The binder covers a mostly looped patch on ATP-dependent dethiobiotin synthetase BioD from a Flavobacteriales bacterium, where acidic side chains lie among methionines and other uncharged residues. It is an antibody Fv. Every complex described here is a computed model, and every binding outcome is a prediction rather than a measurement.

Target sequence: MSDKGLFITGIGTDVGKTVASAVITKALEADYWKPIQCGELDNSDSIKIARLTGLKTLPEAYCLQAPMSPHAAADMEGVELSIDEIELPKSDKTIVVEGAGGVIVPFNSTETYLDLMVKLNLPVVLVTRHYLGSINHTMLSWKVLKGAGLNIVALVISGKAHETTESHFVTQMDVPFIRINELKELNSETVAAEAERLKSSIKALIA

Starting binder: VH: DVQLQESGPSLVKPSQTLSLTCSVTGDSMRKLWWSWIRKFPGNRLEYMGYVKSDGSAYYNPSLKSRISITRDTSKNQYYLDLNSVTTEDTATYYCANKMPDYWGQGTLVTVSA VL: DIVLTQSPATLSVTPGNSVSLSCRASQSVKTLLHWYQQKSHESPRLLIKFASTLHSGIPSRFSGSGSGTDFTLSINSVETEDFGMYFCQQLSEDPSTFGGGTKLEIK

Modelled complex:
């Protein structure tokens, strides 16, 4: 099962999920899948990952035009989102699945990304970044994922270290911590270098 | 692709109910919300309302006591009922999705004695 | 209801020239505004969605800009097929509303 894929979720928006997904996808030589794209369809997360990694991306289940949460975009456009219609695509390779926003971002009036994670039942990688308030956001995300019975296999820390905060996380979380460095220039060369630096740590997550 | 086609009477008498059907062809009936939009003489467009996949609907308050929009997914159809029409309801009626980016051809309905 | 005011009501242009059509909202609609073209005896056709995003299949000579209350549809190098009515629509608040239209006609 762990060789089937990884689900990349984060504590919120703009915490480095897409960069982390690119690095992890490259390290595993995986296929990439964003189940729902909202906004920027001409420069989607799949397009960005393909450019950054040179690897195959799998078709989204839904593409919504409005740059909002899935529930809001769907309401705006009059599109019915259903977890029942979202299935993990077929692939001979490991699939790296990227979520959107945070852990409980709504799909519709009754379902959130957490429900999708439970349905897919993939090992979960939680992406965090240090900022004022991020300890609380990280711990809330962790507790919600654990409470749902999901297998969290790593905490990915995007960007600079913060010793005091990370010491606290060590006492709370019994998983590998993986740091993805701040990439000064985001391109296929810097992604490949970071993926190579982290390759054995990332491969261990699906071993 | 999605195709929409309105059907129903072209002439309705005042005080009667205007009833129209929209037939939807293509794969999107369950996945989209469906609307009725009308265009009056003089090029004024009015968004009348829409129906969601679960059968619940939104109606323009200007029409709320008179309008009903319903759907039948098994027939790939949805419907407009507009009660107690007057000559002011004379318009070209379009079926469309909610946004809309899909439009039917439109059907002119004249309300006249 | 949010009122959309389009100006001018009629715009005469020689093919090959560029034009701009205005839509002003009575309150902010953020970027939740669409532009449609409707030619004689045809259904409306979506041109621009969410203020600035070109709809699939629409020629690149069409573009949209603006946010809040002021919006512009631009047509670079008008072609004879572009003459007809243009409407803006807001989706910020139910009921969704349309502007009164701008007629684009040959000069």

Numbering runs sequentially along each chain, without an antibody numbering scheme. Binder residues are labeled VH or VL, and unlabeled residues are the target's. Each trial is compared with the parent sequence, the best design up to that point.

Trial 1 makes VH R30Y, K31D and S53F. All three original residues meet E80: the arginine marginally, the lysine through a backbone hydrogen bond, and the serine through packing and a hydrogen bond. In this model, the substitutions appear to leave the binder far worse at binding the target. No reliable pose emerges. An aspartate beside E80 may be repelled, though the substitutions cannot be separated.

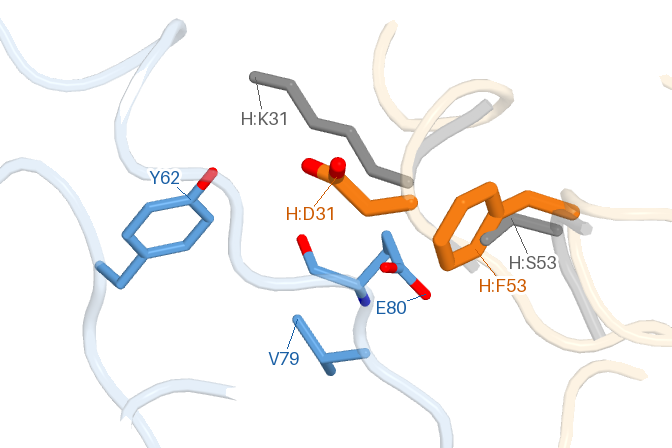
VH K31D and S53F are overlaid on the parent's pose near Y62, V79 and E80, with old side chains gray, new ones orange and target residues blue. Dashes in these pictures mark polar contacts in a single prediction; the description keeps to bonds found in a majority of the models.

Trial 2 pairs VH S53Y, at the serine bonded to E80, with VH D101Y, at a CDR-H3 aspartate with no stable target contact. Predicted binding improves, and both enter the parent sequence. VH Y53 packs against E80 without the hydrogen bond, while VH Y101 rests against Q65 and E77 and hydrogen-bonds to E77. VH R30 also gains a salt bridge to E77, though VH K98 loses its bond to the M76 backbone. Trading a negative charge for a hydrogen-bond donor plausibly suits this acidic surface.

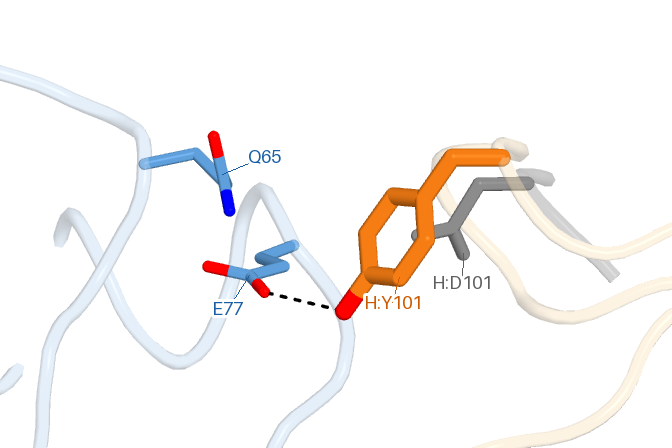
VH D101Y is shown with Q65 and E77.

Trial 3 tests VH K52I, where the lysine makes no lasting contact, and VL L91P, where the leucine grazes M76. Introduced into the parent sequence, they produce a large predicted loss in binding. The complex cannot be modeled with confidence. Such sparse contacts explain little, but proline may distort CDR-L3.

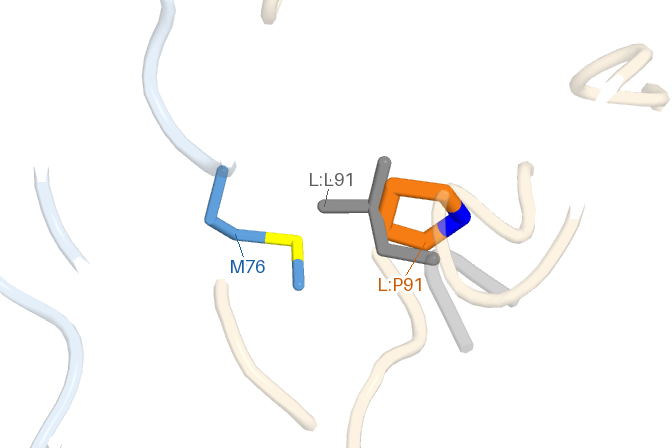
VL L91P is shown with M76.

Trial 4 combines VH L32S, VH M99N and VL F50T. The leucine lies against V79, the methionine against Q65 and E77, and the phenylalanine across Q65, A66 and M76. The computed outcome is a large loss of binding, with no dependable pose. Each substitution makes a hydrophobic side chain smaller and more polar, probably removing packing on both chains.

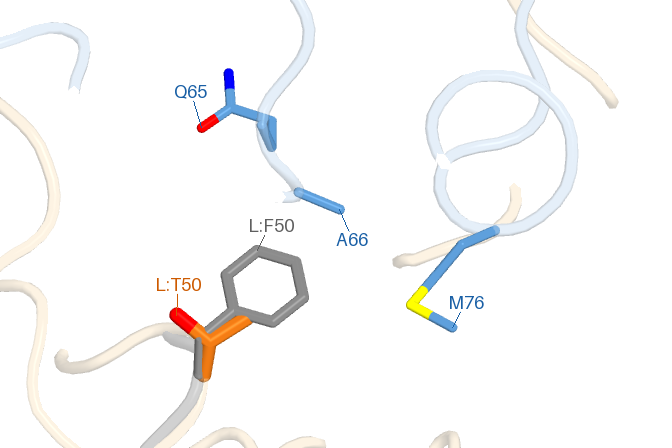
VL F50T is overlaid on the parent's pose beside Q65, A66 and M76.

Trial 5 makes VH W33N and M99Q. The tryptophan covers D75 and G78, bonds backbone to backbone with G78, and hydrogen-bonds to E80; the methionine meets Q65 and E77. The modeled binder appears far worse at binding and finds no clear placement. Glycine leaves the target backbone exposed to a flat ring, and asparagine is likely too small to cover it.

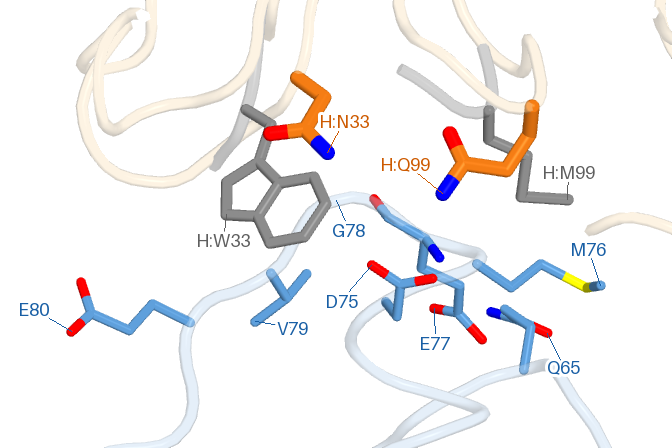
VH W33N and M99Q are shown with Q65 and the stretch from D75 to E80.

Trial 6 brings in VH R30L, VL T31I and VL D94E. The arginine forms a salt bridge with E77 and touches V79, while neither VL residue has a steady partner. Predicted binding improves, and all three are carried forward. VH L30 gives up the salt bridge and nestles against Y62 and V79, VL I31 brushes P67, and VL E94 makes no stable contact. Hydrophobic packing by the leucine is a plausible source of the gain, though it is not isolated.

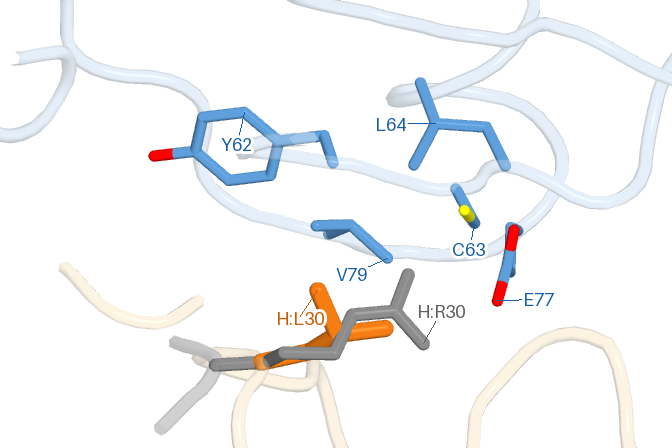
VH R30L is shown with Y62, C63, L64, E77 and V79.

Trial 7 pairs VH W33H, at the tryptophan spanning D75, G78 and E80, with VH K98Y. The lysine hydrogen-bonds to the D75 backbone and lies along E77 and G78. In the parent sequence, the pair produces a large predicted loss, and the pose is uncertain. The smaller histidine ring may cover too little, and tyrosine removes a positive charge from acidic surroundings.

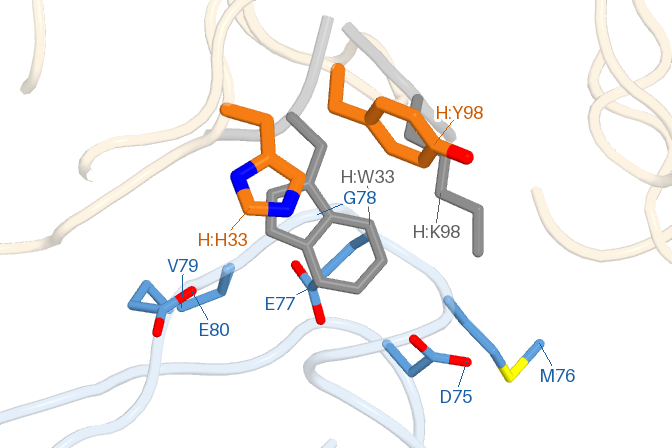
VH K98Y and W33H are shown with the stretch from D75 to E80.

Trial 8 makes VH Y53L, VH Y101W and VL L32M. VH Y53 rests on E80, VH Y101 packs and hydrogen-bonds with E77, and VL L32 touches M68 and M76. The modeled outcome is a large loss of binding. Packing persists at all three sites, but VH W101 makes no hydrogen bond to E77. VH L30 also leaves Y62 and V79, and VH K31 stops packing against E80, suggesting that CDR-H1 sits less snugly.

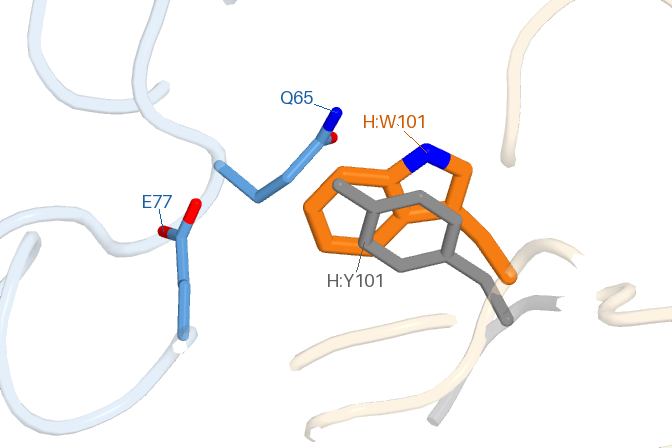
VH Y101W is shown with Q65 and E77.

Trial 9 tests VH L30M, VH Y101L and VL F50P. The leucine contacts Y62 and V79, the tyrosine bonds to E77, and the phenylalanine covers Q65, A66, P67 and M76. In this model, binding appears far worse. VH M30 keeps the leucine's partners, but VH L101 only skims Q65, and VL P50 hardly reaches its patch. Losing the two aromatic rings is the likelier cause.

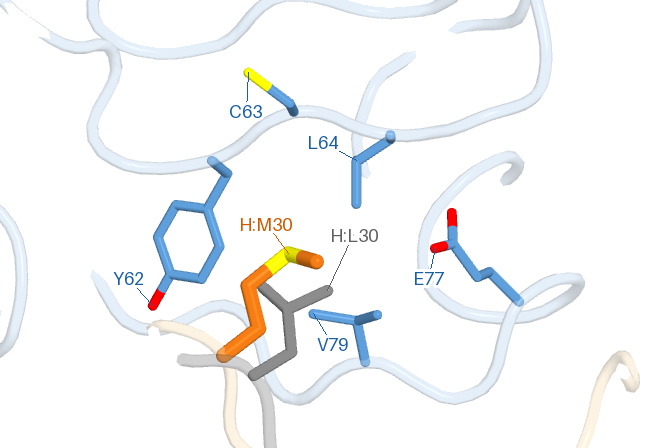
VH L30M is shown with Y62, C63, L64, E77 and V79.

Trial 10 combines VH N97V, VH Y101W and VL I31L. The asparagine grazes E77, the tyrosine hydrogen-bonds to it, and the isoleucine grazes P67. Predicted binding worsens sharply. VH V97 and VL L31 hold no steady contacts, and nearby packing rearranges. VH W101 again touches Q65 and E77 without the hydrogen bond, which suggests that ring size cannot replace a well-placed hydroxyl.

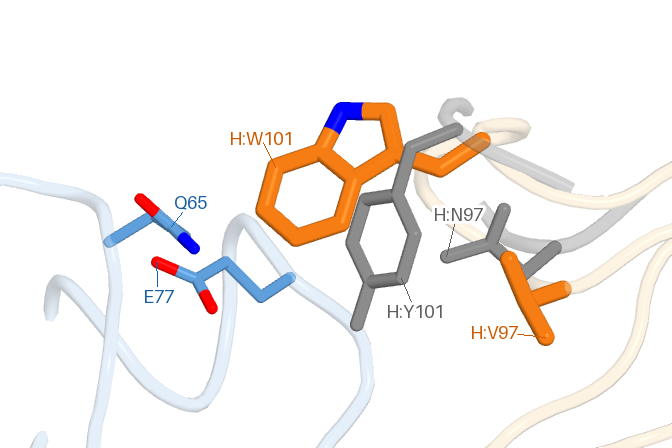
VH Y101W and N97V are shown with Q65 and E77.

Trial 11 makes VH L30K, at the leucine against Y62 and V79, and VH K98I, at the lysine bonded to the D75 backbone. Together they produce a predicted loss in binding. VH K30 gains a salt bridge to E77 and a hydrogen bond to the C63 backbone but leaves Y62. VH I98 still lies along E77 and G78, without the D75 bond. The new polar contacts apparently do not repay what is lost.

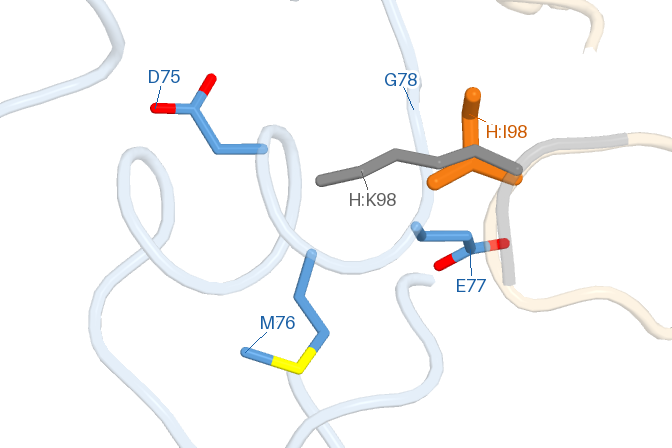
VH K98I is shown with D75, M76, E77 and G78.

Trial 12 introduces VH Y53H, K98V and Y101P, replacing the ring on E80, the donor to the D75 backbone and the donor to E77. The computed outcome is a large loss of binding, with no trustworthy pose. Neither valine nor proline has a side-chain donor, and proline may also reshape CDR-H3.

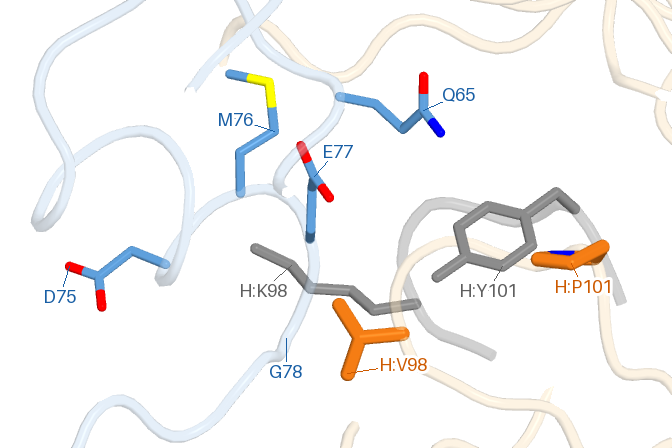
VH K98V and Y101P are shown with Q65 and the stretch from D75 to G78.

Trial 13 pairs VH K31S with VL I31F. The lysine packs against E80, shares a backbone hydrogen bond with it, and now forms a salt bridge with E85; the isoleucine brushes P67. The modeled binder appears worse at binding. VH S31 retains only the backbone bond, while VL F31 gains packing against P67 and M68. The lysine's reach and charge may be worth more than that added packing.

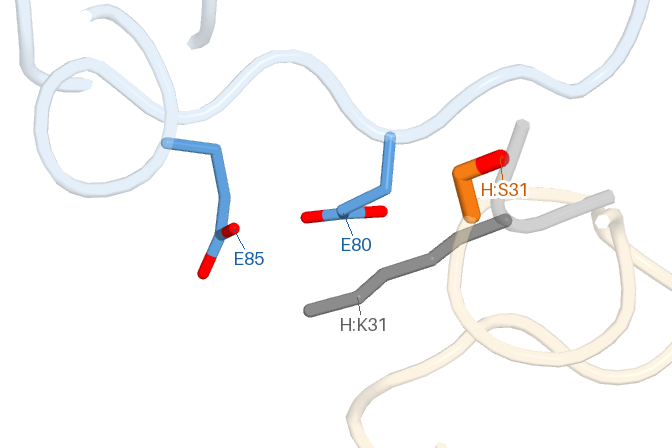
VH K31S is shown with E80 and E85.

Trial 14 makes VH L30H, VH Y101R and VL I31R, at residues that respectively pack against Y62 and V79, bond to E77, and graze P67. Predicted binding worsens. VH H30 keeps its packing and adds a hydrogen bond to the A61 backbone, but VH R101 scarcely reaches Q65 and E77, and VL R31 finds no partner. Positive charge alone seems a poor substitute for the tyrosine's fit.

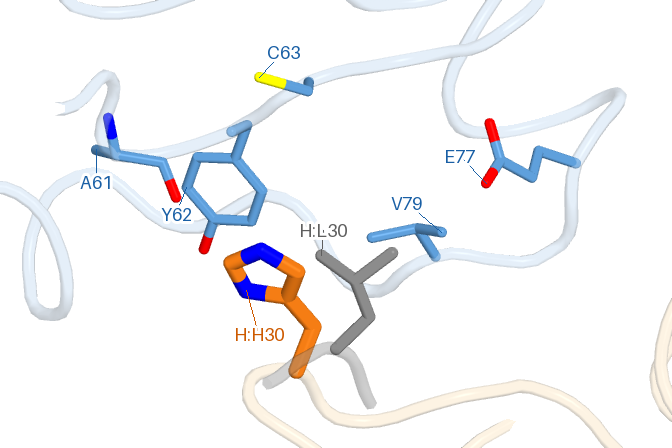
VH L30H is shown with A61, Y62, C63, E77 and V79.

Trial 15 tests VH L32D, VH K98R and VL F50I. The leucine lightly touches G78 and V79, the lysine bonds to the D75 backbone, and the phenylalanine spans Q65 to P67 and M76. Introduced into the parent sequence, they produce a large predicted loss, and no convincing pose forms. Aspartate adds charge near an acidic loop, and isoleucine lacks a broad ring; either could contribute.

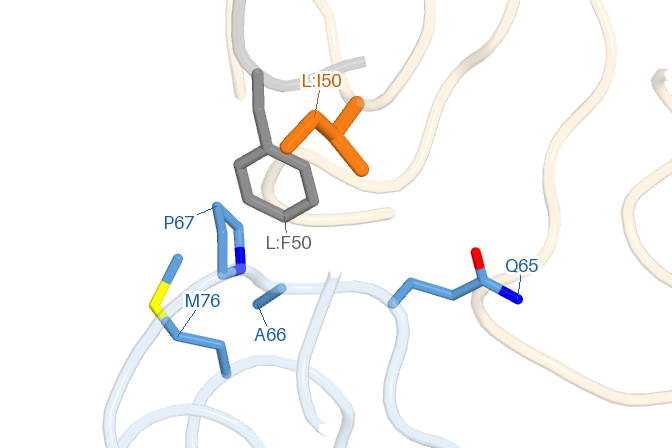
VL F50I is shown with Q65, A66, P67 and M76.

Trial 16 combines VH W33I, VH K98R and VL L91V. The tryptophan and lysine both engage D75 and G78, and the leucine packs against M76. The predicted outcome is a large loss of binding, with the pose unresolved. Isoleucine offers neither a ring nor a side-chain donor, and valine shortens the reach toward M76. Arginine keeps the charge, but its own effect is unknown.

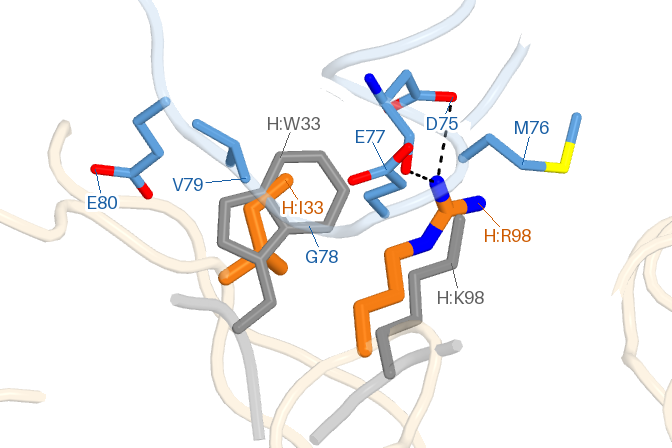
VH W33I and K98R are shown with the stretch from D75 to E80.

The best design comes from trial 6 and carries VH R30L, S53Y and D101Y with VL T31I and D94E. It is predicted to bind far better than the starting binder, with moderate confidence in the modeled interface.

Final binder: VH: DVQLQESGPSLVKPSQTLSLTCSVTGDSMLKLWWSWIRKFPGNRLEYMGYVKYDGSAYYNPSLKSRISITRDTSKNQYYLDLNSVTTEDTATYYCANKMPYYWGQGTLVTVSA VL: DIVLTQSPATLSVTPGNSVSLSCRASQSVKILLHWYQQKSHESPRLLIKFASTLHSGIPSRFSGSGSGTDFTLSINSVETEDFGMYFCQQLSEEPSTFGGGTKLEIK

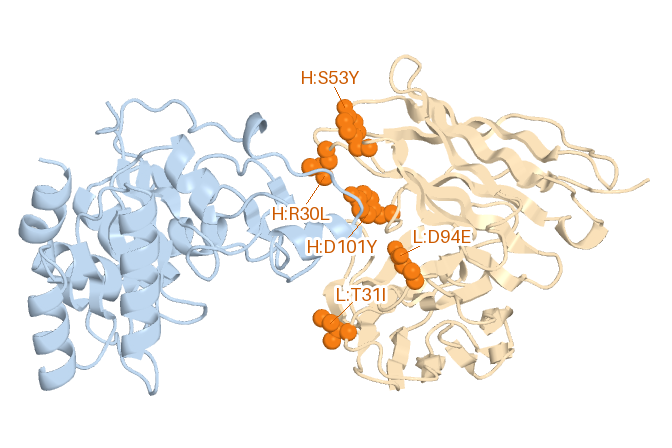
The whole final complex shows the target in pale blue, the binder in pale orange, and side chains that differ from the start as orange spheres.

Every trial changes several residues, so preferences at single positions remain inferences. Along the stretch from D75 to E80, the predictions favor aromatic rings and well-placed donors: tryptophan at VH 33 over G78, tyrosine at VH 53 against E80, and tyrosine at VH 101 bonded to E77. They favor lysine at VH 98 for the D75 backbone and at VH 31 for E85. The uncharged surfaces suit hydrophobic side chains, with VH L30 on Y62 and V79, VL F50 across Q65 to P67, and VL L32 and L91 around M76. VH M99 packs against Q65 and E77, and VL K49 hydrogen-bonds to Q65. The models argue against shrinking the aromatic residues, placing aspartate in CDR-H1, putting proline in the contacting loops, and giving up established contacts merely to add positive charge.